Q: The target is glutathione peroxidase from a seed plant, with this sequence: MAAASSATSVHDFTVKDASGKDVDLSVYKGKVLLIVNVASQCGLTNSNYTELSQLYPKYKDQGFEILAFPCNQFGGQEPGTNDEIVQFACTRFKAEYPIFDKVDVNGNNVSPLYKFLKSSKGGFFGDSIKWNFSKFLVDKEGHVVDRYAPTTSPMSIEKDIKKLL

The starting minibinder is: GLSPEAQRKIRRILKNFYRVYRRLQRRLKRVLNDDSLSPAERKKKAKQVLDDMGFAVYLAGFQIAKVINGDDEDQDDGLFDKVFPENQ

A: All structures and binding effects here are model predictions, so experiments might show something different.

Q: What happens in the first trial, with D51G and F55V in the binder's second helix?

A: Predicted affinity falls. In the parent, meaning the best design so far, D51 rests against target W131, and F55 against W131 and P150. The variant cannot be placed reliably. Smaller side chains probably cover this patch less well, though either mutation could be responsible.

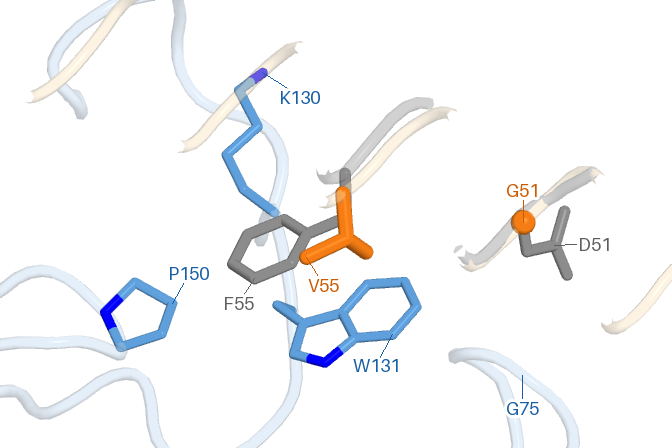
D51G and F55V, overlaid on the parent's pose near target K130, W131 and P150, with old side chains gray, new ones orange and target residues blue. Each close-up shows one of several predicted models, with close polar atoms joined by dashes; the discussion ignores those that don't recur across predictions.

Q: What about K82E and V83E, in helix 3?

A: The pair is predicted to impair binding. Binder V83 meets target L44, while K82 only grazes G43, L44 and S47. The new contacts are uncertain, but two carboxylates may make poor neighbors for a leucine.

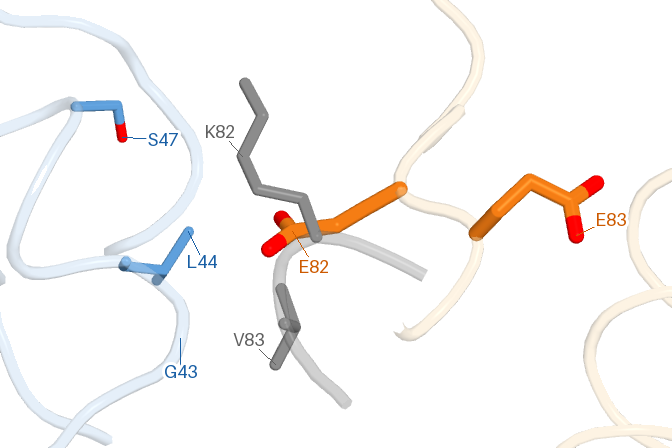
K82E and V83E, overlaid on the parent's pose beside target G43, L44 and S47.

Q: And F55M alone?

A: It is a poorer predicted binder, with no dependable binding mode. Methionine is hydrophobic too, so the loss suggests that target W131 and P150 prefer a flat aromatic ring to a flexible chain.

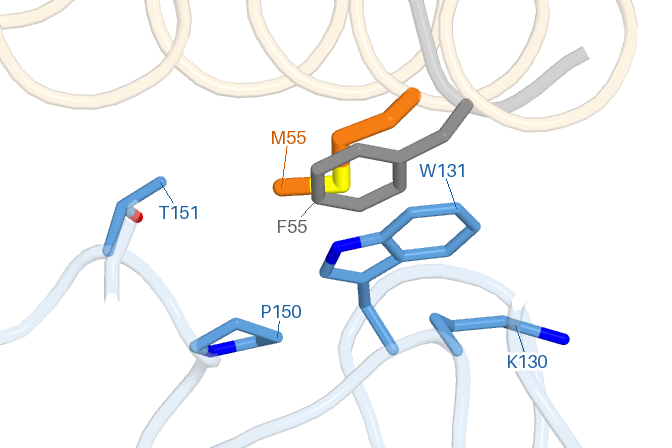
F55M near target K130, W131, P150 and T151.

Q: How do Y58L and F62A, further along helix 2, fare?

A: Together they are computed to be unfavorable. Binder Y58 lies against target F125 and K130, and F62 against F124 and A149. Without both rings the binder's placement is uncertain, perhaps because too much nonpolar surface is lost.

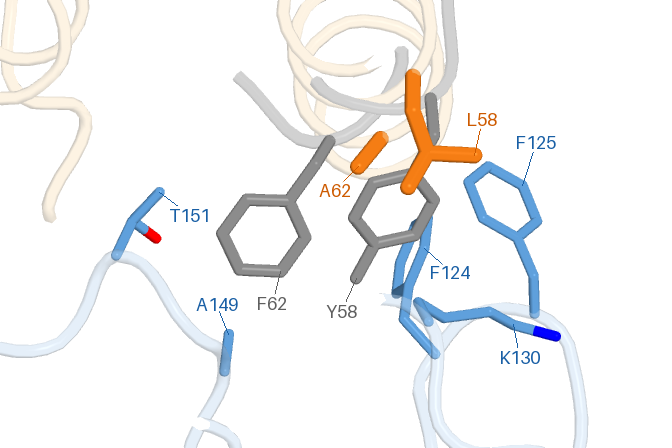
Y58L and F62A near target F124, F125, K130 and A149.

Q: What does L59G do in the same helix?

A: Predicted affinity is lower. Binder L59 touches target T151, and the variant has no trustworthy pose. Glycine removes the side chain and tends to loosen helices, either of which could account for this.

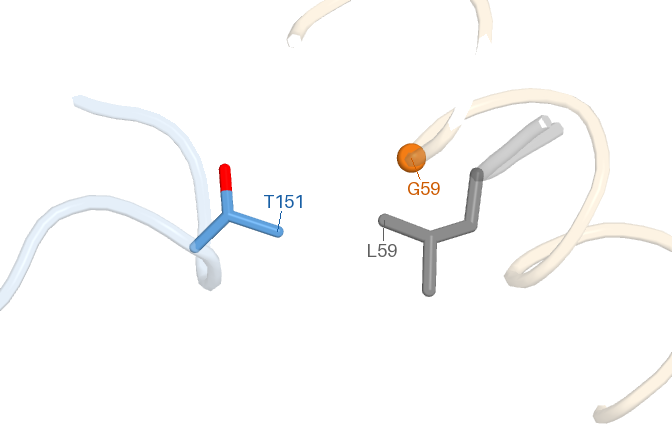
L59G beside target T151.

Q: What if F62K is combined with K82L?

A: That is predicted to impair binding. A charge replaces the ring beside target F124 and A149, and leucine replaces a lysine at the fringe of the interface. The resulting arrangement is unclear, and the two effects cannot be separated.

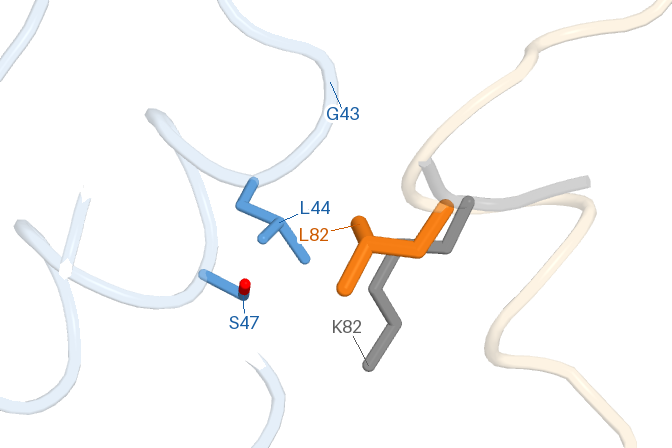
K82L, overlaid on the parent's pose near target G43, L44 and S47.

Q: And F62E by itself?

A: Predicted affinity falls, and the binder finds no convincing position. This parent seems to rely on the ring's contacts with target F124 and A149. The starting design remains the parent.

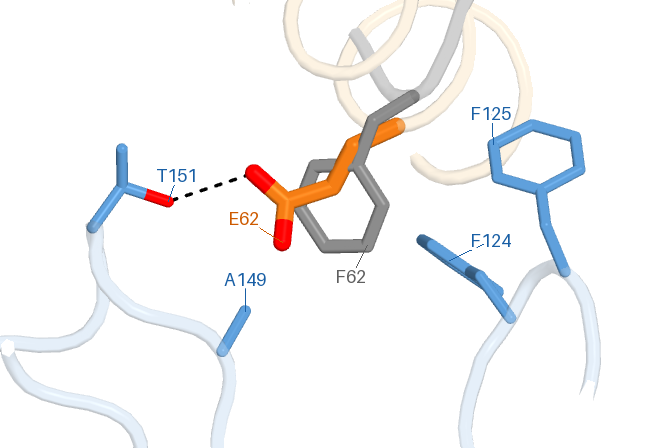
F62E near target F124, F125, A149 and T151.

Q: What comes of Q48N and G61L, both in helix 2?

A: Predicted affinity rises sharply, and both are carried forward. Binder Q48 hydrogen-bonds to the backbone of target G75; the shorter N48 still touches G75 but bonds to the backbone of G76. Binder G61 hardly reaches target F124 and F125, whereas L61 sits against F125. Leucine plausibly adds hydrophobic contact and steadies the helix, but the gain belongs to the pair.

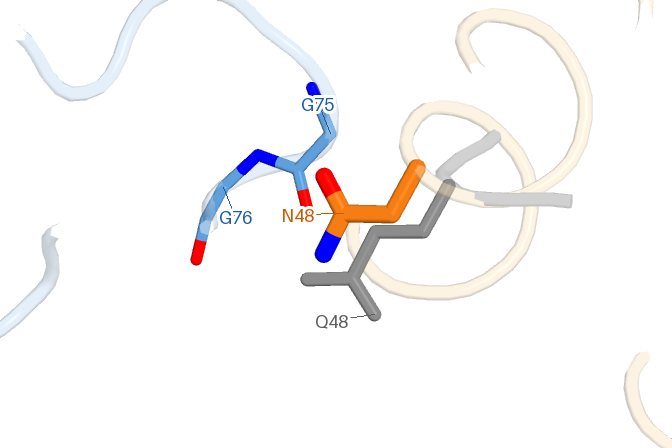
Q48N beside target G75 and G76.

Q: How does reverting with N48Q, alongside D52Q, compare?

A: Predicted affinity is about the same, so the parent stays. Binder Q48 touches target G75 and G76 but loses the hydrogen bond. Nearby in helix 2, Q52 settles against target W131, which D52 only brushes. The changes may offset each other, or both may matter little.

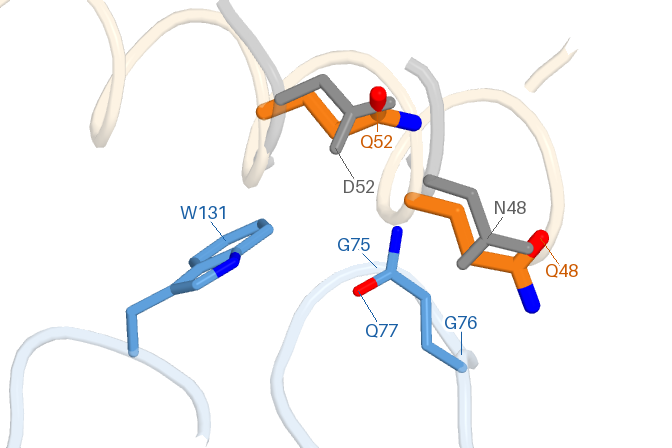
N48Q and D52Q near target G75, G76, Q77 and W131.

Q: What about D52E?

A: It is predicted to improve binding and joins the parent. Aspartate scarcely reaches target Q77 and W131, while glutamate hydrogen-bonds to Q77 and leans on W131. The charge is the same, so the extra methylene's reach is the likely benefit.

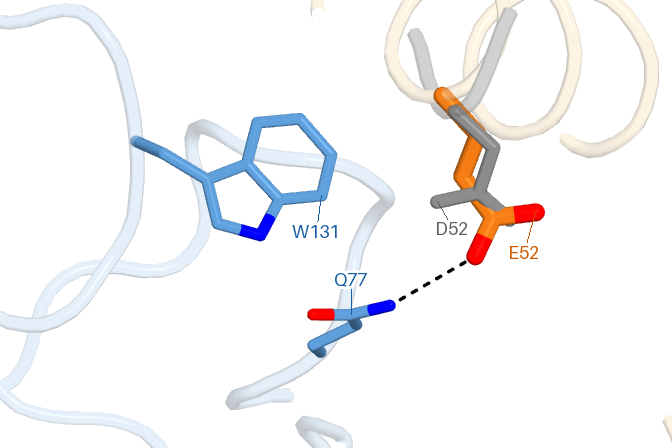
D52E beside target Q77 and W131.

Q: And L79H, in helix 3?

A: Predicted binding is essentially unchanged, and leucine stays. Both side chains contact target T151, whose methyl and hydroxyl groups may suit either a nonpolar or a polar neighbor.

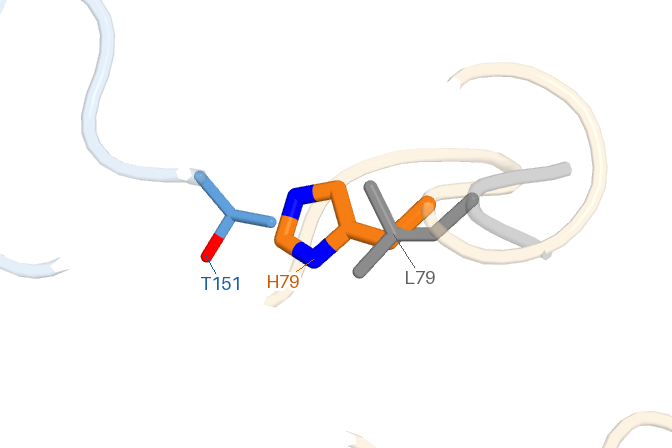
L79H beside target T151.

Q: What happens with D51E and F55M together?

A: They are computed to be unfavorable. In the current parent, D51 hydrogen-bonds to the backbone of target G75 and nestles against G75 and W131. E51 keeps the bond and the W131 contact but loses the packing against G75. Binder F55 spans target K130, W131 and P150, while M55 retains only W131. That narrower coverage fits the earlier F55M result, though E51 may contribute.

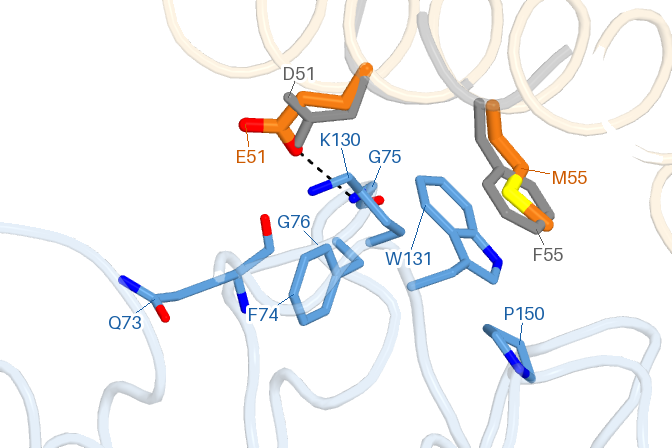
D51E and F55M near target G75, K130, W131 and P150.

Q: And D51S with F55V?

A: This is a far poorer predicted binder, and its contacts cannot be assigned reliably. Serine may be too short to bridge target G75 and W131. Valine lacks the ring that covers K130, W131 and P150, and its branching suits helices poorly. Either could drive the loss.

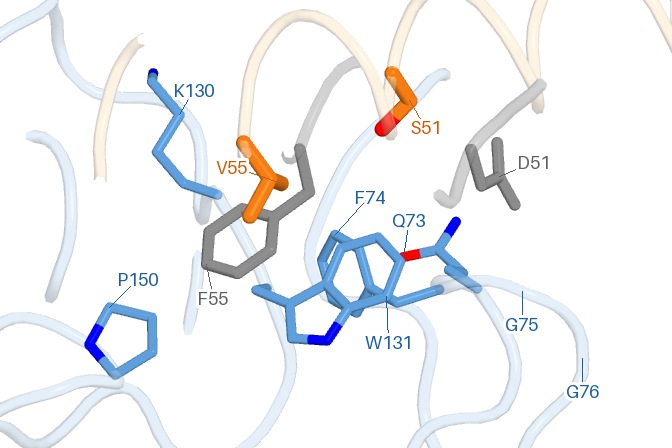
D51S and F55V near target G75, K130, W131 and P150.

Q: What is the effect of Y58F?

A: Predicted affinity holds steady, and the parent keeps tyrosine. Both rings contact target F124, F125 and K130, suggesting that the hydroxyl adds little.

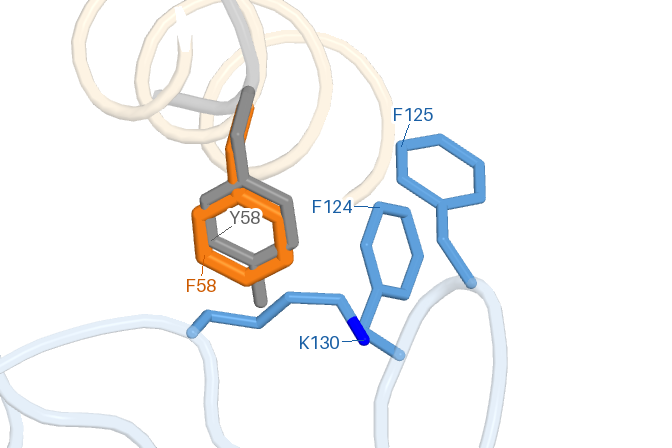
Y58F near target F124, F125 and K130.

Q: How does E52F fare?

A: It is computed to be roughly neutral, so E52 stays. Phenylalanine gives up the hydrogen bond to target Q77 but lies against G75, Q77 and W131, and binder K82 gains contact with target G43. Broader packing may compensate for the lost bond.

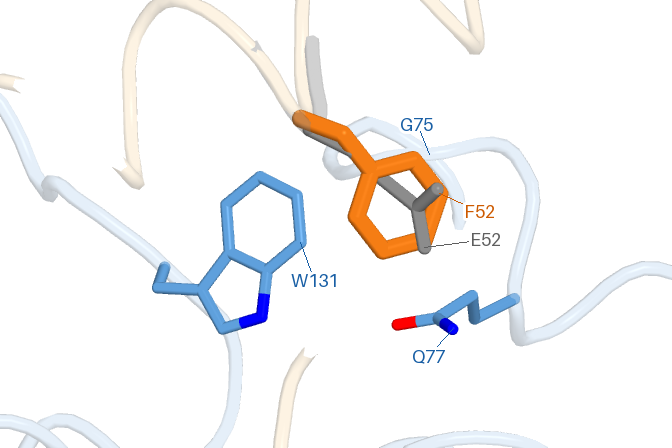
E52F near target G75, Q77 and W131.

Q: What about F55Y with F62E?

A: Predicted affinity is higher, and both are kept. Binder Y55 preserves the contacts with target K130, W131 and P150. E62 still meets target F124 but loses A149, while P85, in a binder loop, now touches target G43. These contacts do not clearly explain the gain. F62E alone is unfavorable in the starting design, but the parent has since changed, so F55Y cannot take sole credit.

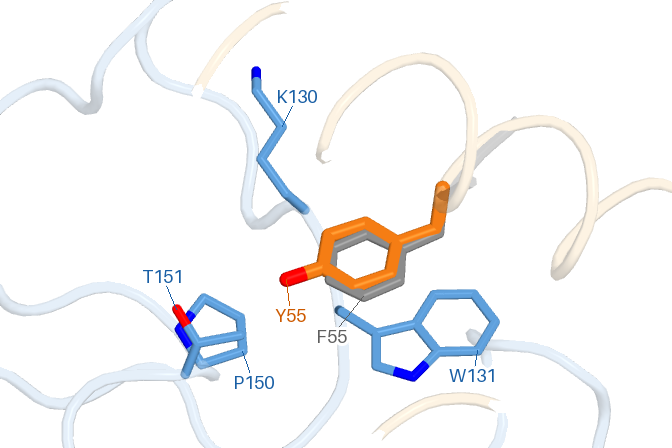
F55Y near target K130, W131, P150 and T151.

Q: Which design is best overall?

A: The one carrying Q48N, D52E, F55Y, G61L and F62E. It is a far better predicted binder than the start, with a confidently modelled interface. Its sequence is: GLSPEAQRKIRRILKNFYRVYRRLQRRLKRVLNDDSLSPAERKKKAKNVLDEMGYAVYLALEQIAKVINGDDEDQDDGLFDKVFPENQ

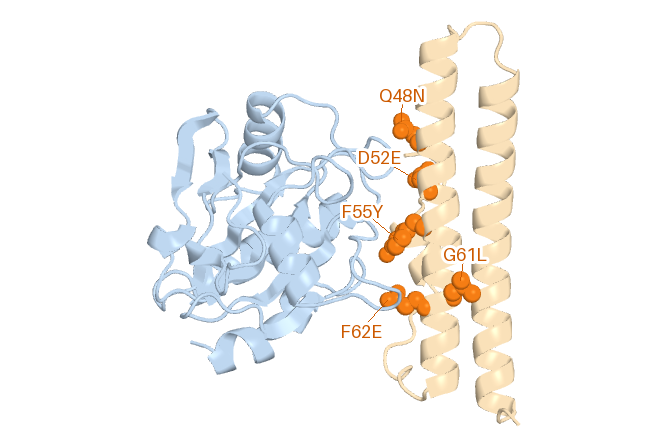
The final complex, with the target pale blue, the binder pale orange and side chains that differ from the start as orange spheres.

Q: What does this target want from a binder?

A: The predictions favor a helix, here helix 2, that combines hydrogen bonding and nonpolar packing across the target's loops. Binder N48, D51 and E52 supply polar groups that reach target G76, G75 and Q77, respectively. Position 52 appears to need reach, with phenylalanine doing about as well as glutamate.

They also favor aromatic rings at binder position 55, against target K130, W131 and P150, and at 58, against F125 and K130. Binder L61, introduced with N48, covers target F125, while E62 and A65 meet F124. The preference at 62 seems to depend on the surrounding sequence. In helix 3, position 79 accepts leucine or histidine beside target T151, and K82 and V83 rest on target L44.

The predictions argue against losing the ring at binder position 55, placing glycine at 59, removing the rings at 58 and 62 together, or making both 82 and 83 acidic.